Swapping residues in a minibinder against a DUF370 protein

The target was a DUF370 domain-containing protein from Eubacteriales.

Target sequence: MFLHLGGDIMVNTRDVIAILDVESVLDSRHSRNFISKQEKEGSIIRITDEETRSFVITEKSEGRRKKKNSVRQIKVYYSPISASTLQKRADLLIRSFSHTSSTNKEQNINI

Starting binder sequence: DIYIRIAKEIFNLVIDYAQAEGKERRRIYRKLDRRVKQIEELQRKDPALKSKGVRVQENKKGFFILFFPGPLKNQ

All structures and binding effects here were computed, and none was measured.

The first mutant was G70A, at a binder loop glycine whose backbone hydrogen-bonded to the target's S24. Its predicted affinity about equalled that of the starting design, which remained the incumbent. The alanine only brushed the target's D21 and S24, so its methyl group apparently had little to offer.

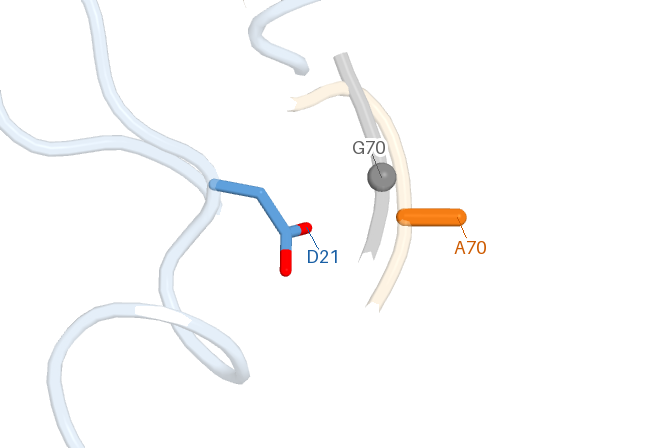
G70A near the target's D21, with the old side chain in gray, the new one in orange and target residues in blue. Throughout, dashed lines are the polar contacts of just the one model drawn; the text goes by what most predictions agree on, which may be fewer bonds.

K37L replaced a lysine in the binder's second helix that had no lasting contact with the target. The variant brought no predicted gain or loss and was set aside. Leucine found no partner either, which probably explains why the charge made no difference.

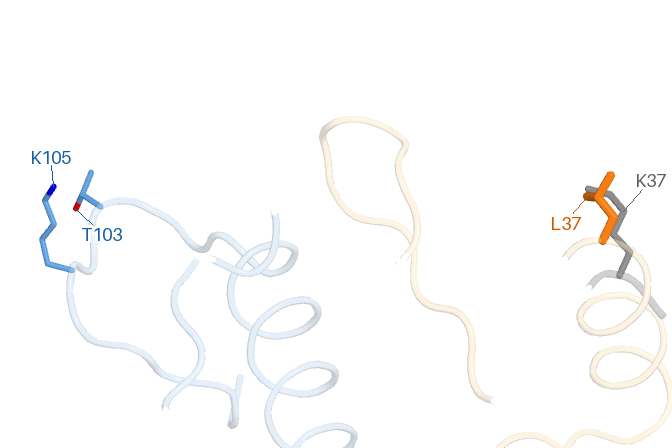
K37L, shown with the target's T103 and K105.

Next came V14A, S51D, Q57L and K60E together. The binder's V14 had rested on the target's A18, S51 had no regular partner, Q57 hydrogen-bonded to D91 and lay against it and I94, and K60 touched M1. Predicted binding went up, and this mutant became the incumbent.

L57 settled against the target's A90, D91 and I94, a partly greasy helix face that should suit leucine. E60 formed a salt bridge with the target's R14, while A14 made only glancing contact and D51 stayed uninvolved. The binder's R55 also gained a salt bridge to the target's D91, and its L66 and F67 reached A18 and L86. No single swap could be given the credit.

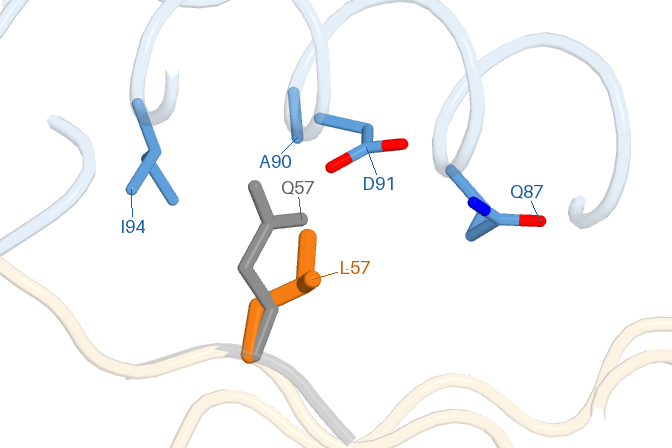
Q57L with the target's Q87, A90, D91 and I94.

F11H changed a first-helix phenylalanine that sat against the target's L20, S24, V25 and S31. The model indicated impaired engagement, so the swap was dropped. Histidine kept those neighbors and added a hydrogen bond to S31, but the binder's L66 lost its backbone bond to the target's I17 and its contact with A18. A smaller, more polar ring was probably a poorer match for L20 and V25.

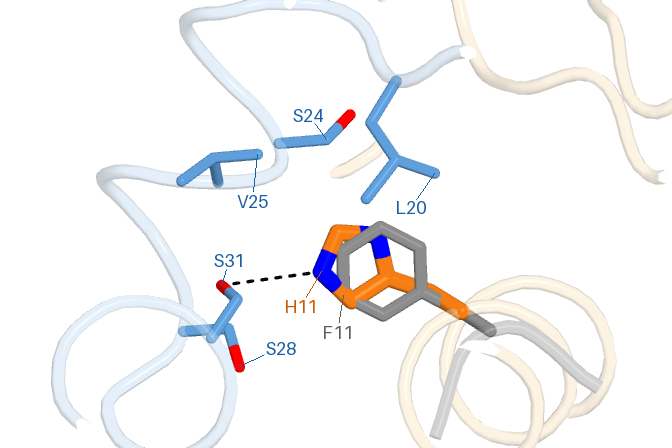
F11H among the target's L20, S24, V25, S28 and S31.

E58N altered a glutamate on the binder's first strand that just grazed the target's I94. The computed verdict was impairment, and the glutamate stayed. Asparagine grazed I94 too, so the contacts did not explain the loss.

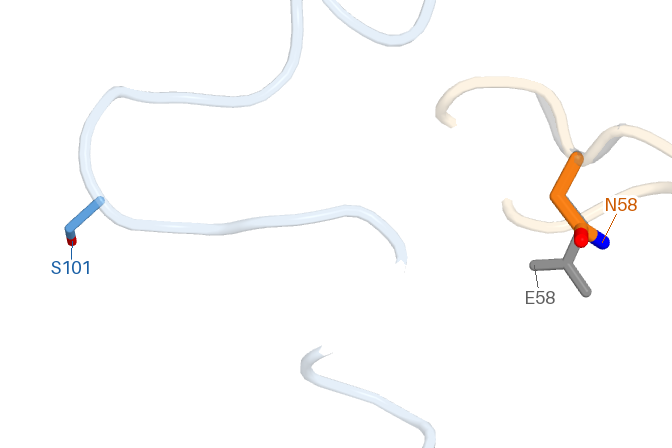
E58N, shown with the target's S101.

Y17L replaced a first-helix tyrosine in faint contact with the target's I17 and R72. Its predicted affinity was level with the incumbent's, and it was not kept. L17 hydrogen-bonded to R72 through its backbone, which suggested that the ring was dispensable here.

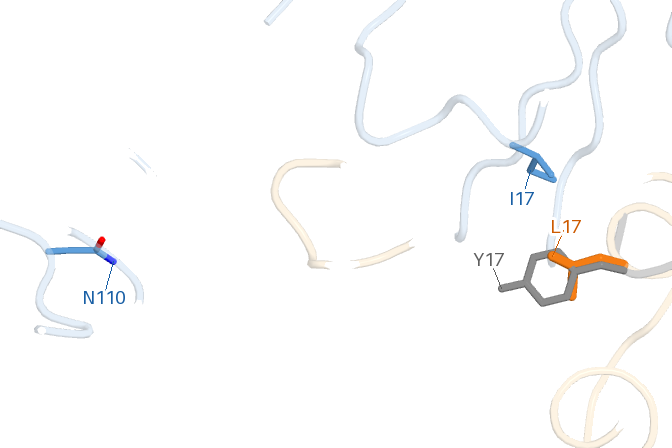
Y17L with the target's I17 and N110.

Q19R swapped a glutamine, further along that helix, that leaned on the target's F34. The variant was modelled as neither better nor worse, so the incumbent held. Arginine kept F34, hydrogen-bonded to the target's Q38 and formed a salt bridge with E41, while the binder's N59 gained a bond to the backbone of the target's R14. The arginine also lay against the target's positive K37, and that repulsion may have cancelled the gains.

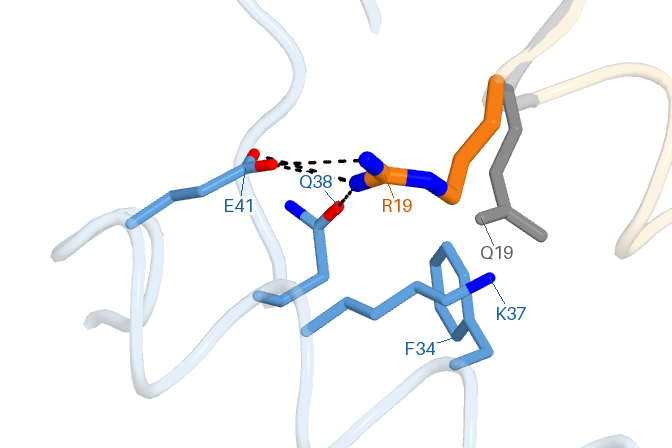
Q19R with the target's F34, K37, Q38 and E41.

The next mutant combined Y29K, F63D, L66V and P69K. The binder's Y29 had no regular partner, and F63 skimmed the target's N108 and I109. L66, on the second strand, paired its backbone with the target's I17 and I19 and touched A18, and the loop residue P69 rested on S84. Predicted binding went down, and all four swaps were discarded.

V66 kept the backbone pairing but lost A18, and neither K29 nor D63 engaged the target. K69 lay along the target's S84 and Q87, hydrogen-bonding to the latter. Lost hydrophobic contact may have outweighed that bond, though the cause could not be assigned to one swap.

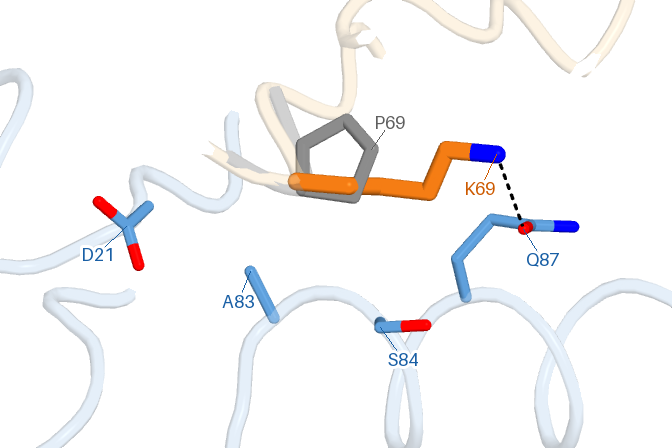
P69K with the target's D21, A83, S84 and Q87.

F67Y added a hydroxyl to a second-strand ring nestled against the target's I19, L86, Q87 and A90. Engagement was predicted to be severely impaired, and the swap was rejected. Tyrosine lost L86, and the binder's neighboring I65 and L66 lost the target's V16 and A18. This mostly hydrophobic site probably had neither room nor a partner for the hydroxyl.

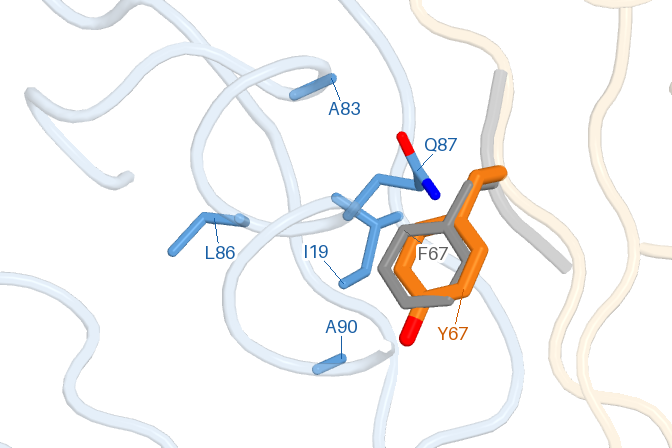
F67Y with the target's I19, A83, L86, Q87 and A90.

L57E put an acid in place of the leucine lying on the target's A90, D91 and I94. The modelled verdict was weaker binding, so leucine stayed. Glutamate hydrogen-bonded to the target's Q87 but left A90 and sat close to the negative D91. The binder's salt bridges from R55 to D91 and from E60 to R14 both vanished. Charge repulsion was a likely cause.

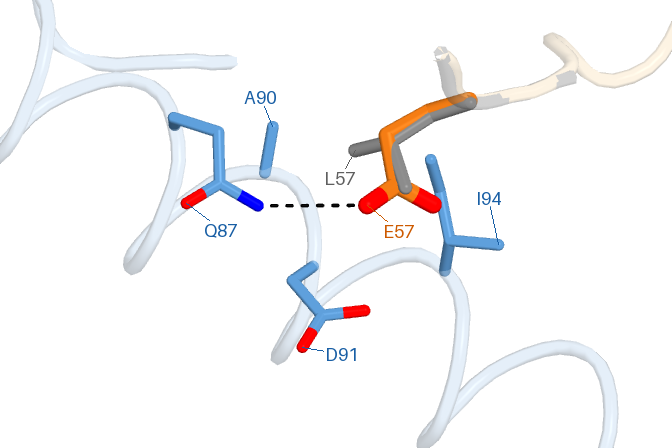
L57E with the target's Q87, A90, D91 and I94.

F11V returned to the ring that covered the target's L20, S24, V25 and S31. Its predicted affinity trailed the incumbent's by a wide margin, and it was dropped. Valine managed only a light touch on S31. The binder shifted, and its L66 and F67 lost contacts with the target's I17, A18 and L86. Being hydrophobic was apparently not enough without the size to span this patch.

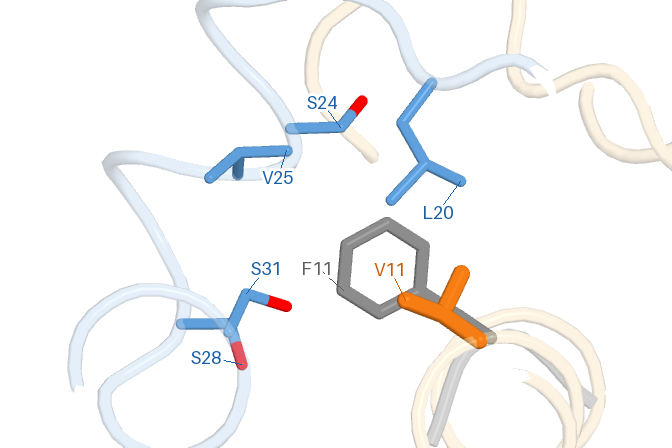
F11V among the target's L20, S24, V25, S28 and S31.

F68Y changed a binder loop residue whose backbone paired with the target's I19 and D21 and whose ring lay on L20. The variant was a drop, with worse predicted binding. Tyrosine kept all of this, but the binder's L66 and F67 lost the target's A18 and L86. The hydroxyl may have nudged the adjoining strand out of its best fit.

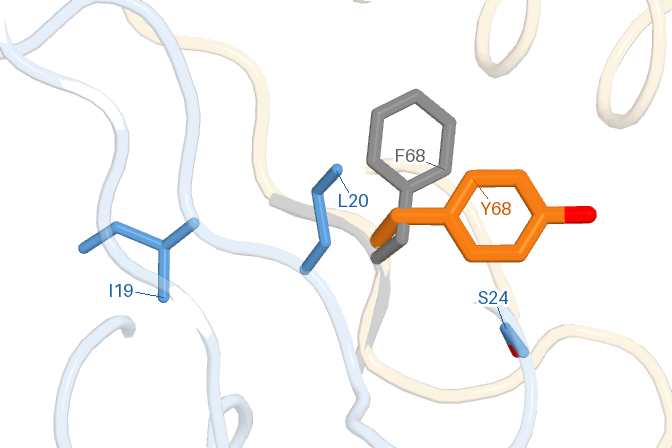
F68Y with the target's I19, L20 and S24.

F11Y, Y17K, R55A and F63D then arrived together. The binder's F11 had covered the patch around the target's L20, Y17 had brushed I17 and R72, R55 had touched Q87 and formed a salt bridge with D91, and F63 had skimmed N108 and I109. Predicted binding stayed put, as did the incumbent.

Y11 lost the target's V25 but kept L20 and hydrogen-bonded to S31 and the backbone of S24. K17 grazed the target's E59, and D63 had no lasting contact. A55 kept Q87 and gave up the salt bridge, but also removed a positive charge near the target's R95. Gains and losses may have balanced, although the result fitted a need for a large aromatic ring at position 11.

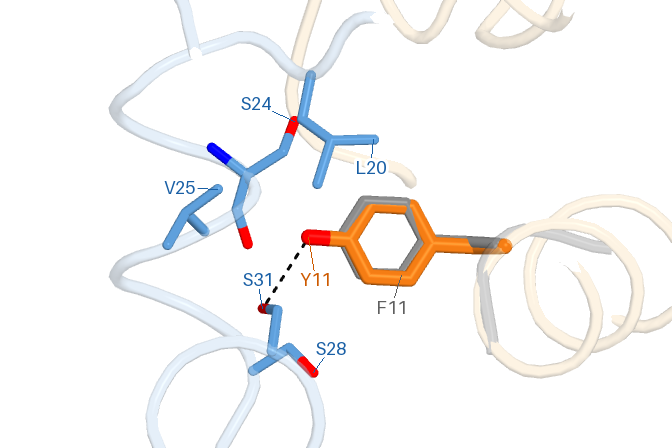
F11Y among the target's L20, S24, V25, S28 and S31.

F68V replaced the ring that lay on the target's L20, at the residue pairing with I19 and D21. Engagement was expected to be greatly impaired, and the swap was discarded. Valine lost both the L20 contact and the backbone pairing, merely brushing the target's D21, S24 and A83. A new salt bridge from the binder's K61 to the target's D15 did not compensate. The ring had probably helped hold the backbone in place.

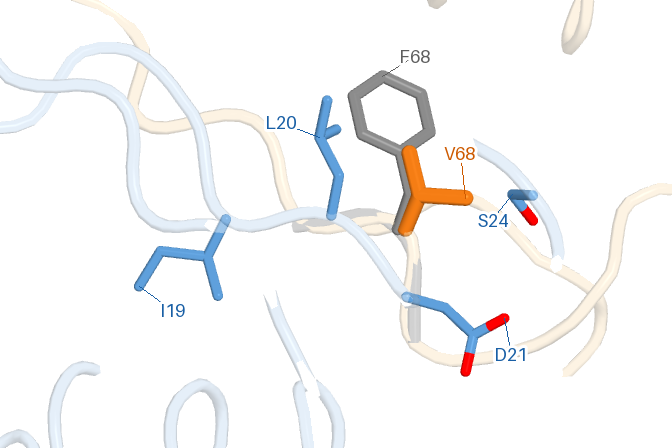
F68V with the target's I19, L20, D21 and S24.

A18H enlarged a first-helix alanine whose backbone hydrogen-bonded to the target's R72. The computed verdict was heavy impairment, so alanine stayed. The mutant could not be placed reliably on the target, leaving no contacts to interpret. One possibility was that histidine simply did not fit.

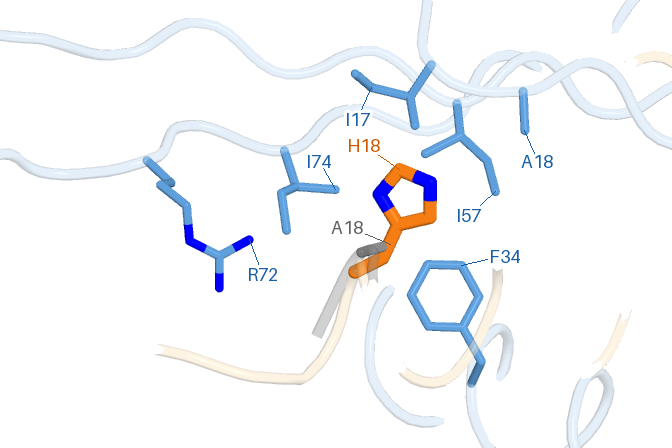
A18H with the target's I17, A18, F34, I57, R72 and I74.

I15V trimmed a first-helix isoleucine that lay against the target's H30, S31 and F34. Its predicted affinity fell short of the incumbent's, and it was not kept. Valine held H30 and F34 but lost S31, so isoleucine's extra carbon probably filled useful space.

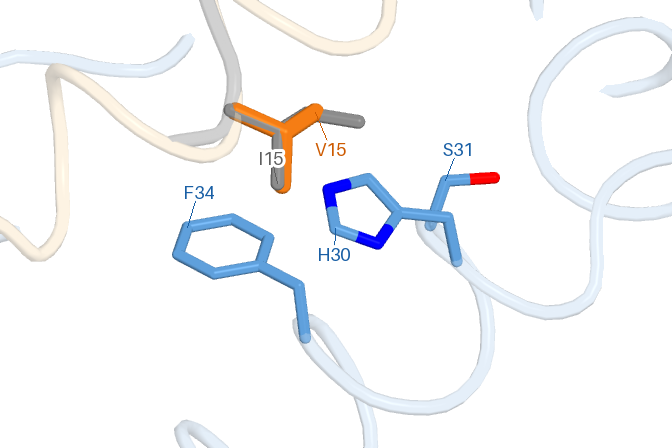
I15V with the target's H30, S31 and F34.

P69K came next on its own, replacing the loop proline that rested on the target's S84. The variant was a keeper, predicted to bind better, and became the incumbent.

Lysine itself only brushed the target's D21, but the binder repositioned and its second strand slid along by one residue. I65 now paired with the target's I17 and I19, L66 lay against I19 and Q87, F67 paired with I19 and D21 and covered L20, and F68 moved onto A83, S84 and Q87. The binder's I15 and N59 gained the target's L20 and T13, while F11 and L57 lost V25 and D91. Removing the rigid proline may have allowed a better fit, though the same swap had not rescued the earlier combined mutant.

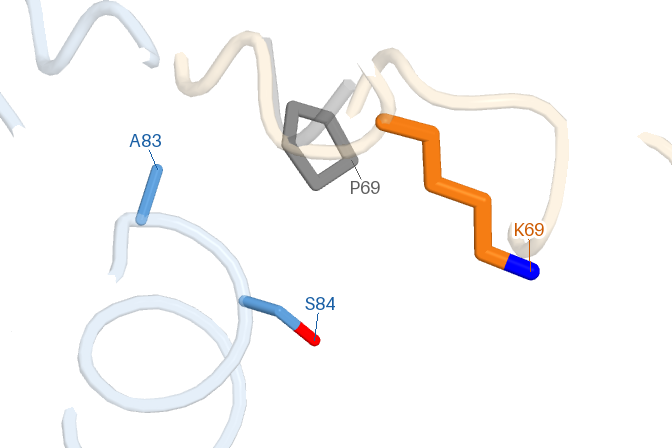
P69K with the target's A83 and S84.

F11H, D33R, R55N and L66D were then tried together. The binder's F11 had touched the target's L20, S24 and S31, D33 had no regular partner, R55 had touched Q87 and formed a salt bridge with D91, and L66 had lain against I19 and Q87. Predicted binding dropped sharply, and the incumbent stood.

H11 hydrogen-bonded to the target's S31, R33 stayed uninvolved, and N55 lost the salt bridge. D66 bonded to the target's I19 through its backbone but lost leucine's side-chain contacts. An acid beside a greasy residue was a plausible liability, and F11H had already scored poorly in an earlier prediction, but the blame could not be divided.

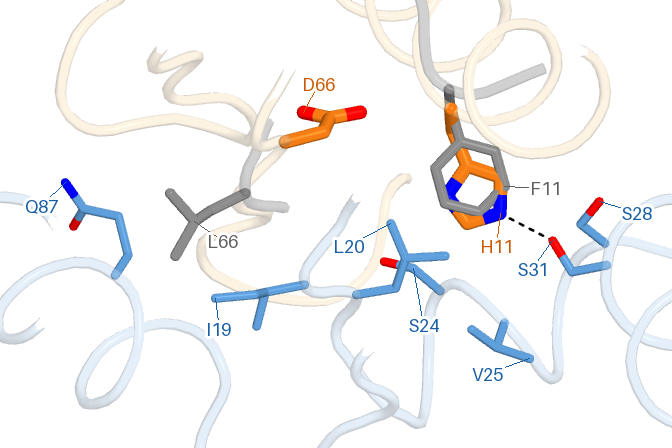
F11H and L66D with the target's I19, L20, S24, V25, S28, S31 and Q87.

The best design carried V14A, S51D, Q57L, K60E and P69K. It was predicted to bind far better than the start, with a confidently modelled interface.

Final binder sequence: DIYIRIAKEIFNLAIDYAQAEGKERRRIYRKLDRRVKQIEELQRKDPALKDKGVRVLENEKGFFILFFKGPLKNQ

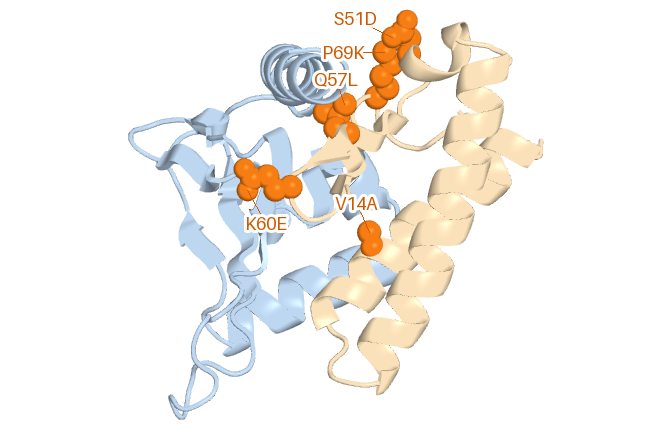
The final complex, with the target in pale blue, the binder in pale orange and side chains that differ from the start as orange spheres.

The predictions favored a binder strand paired with the target's backbone at I17, I19 and D21, with hydrophobic side chains covering I19, L20 and the helix face from A83 to A90. Phenylalanine beat tyrosine at binder positions 67 and 68, and beat valine at 68, although those comparisons came before the strand slid. The best design had lysine at 69 in place of proline.

On the binder's first helix, the predictions favored a large aromatic ring at 11 against the target's L20, S24 and S31, isoleucine at 15 against H30, S31 and F34, and a small alanine at 18, whose backbone bonded to R72. Leucine at binder position 57 on the target's A90 and I94, and glutamate at 60 opposite R14, belonged to a favored combination. The swaps to avoid were those that shrank the hydrophobic anchors, added bulk at 18, put an acid at 57 beside the target's D91, or replaced E58 with asparagine. Extra hydrogen bonds did not by themselves bring better predicted binding.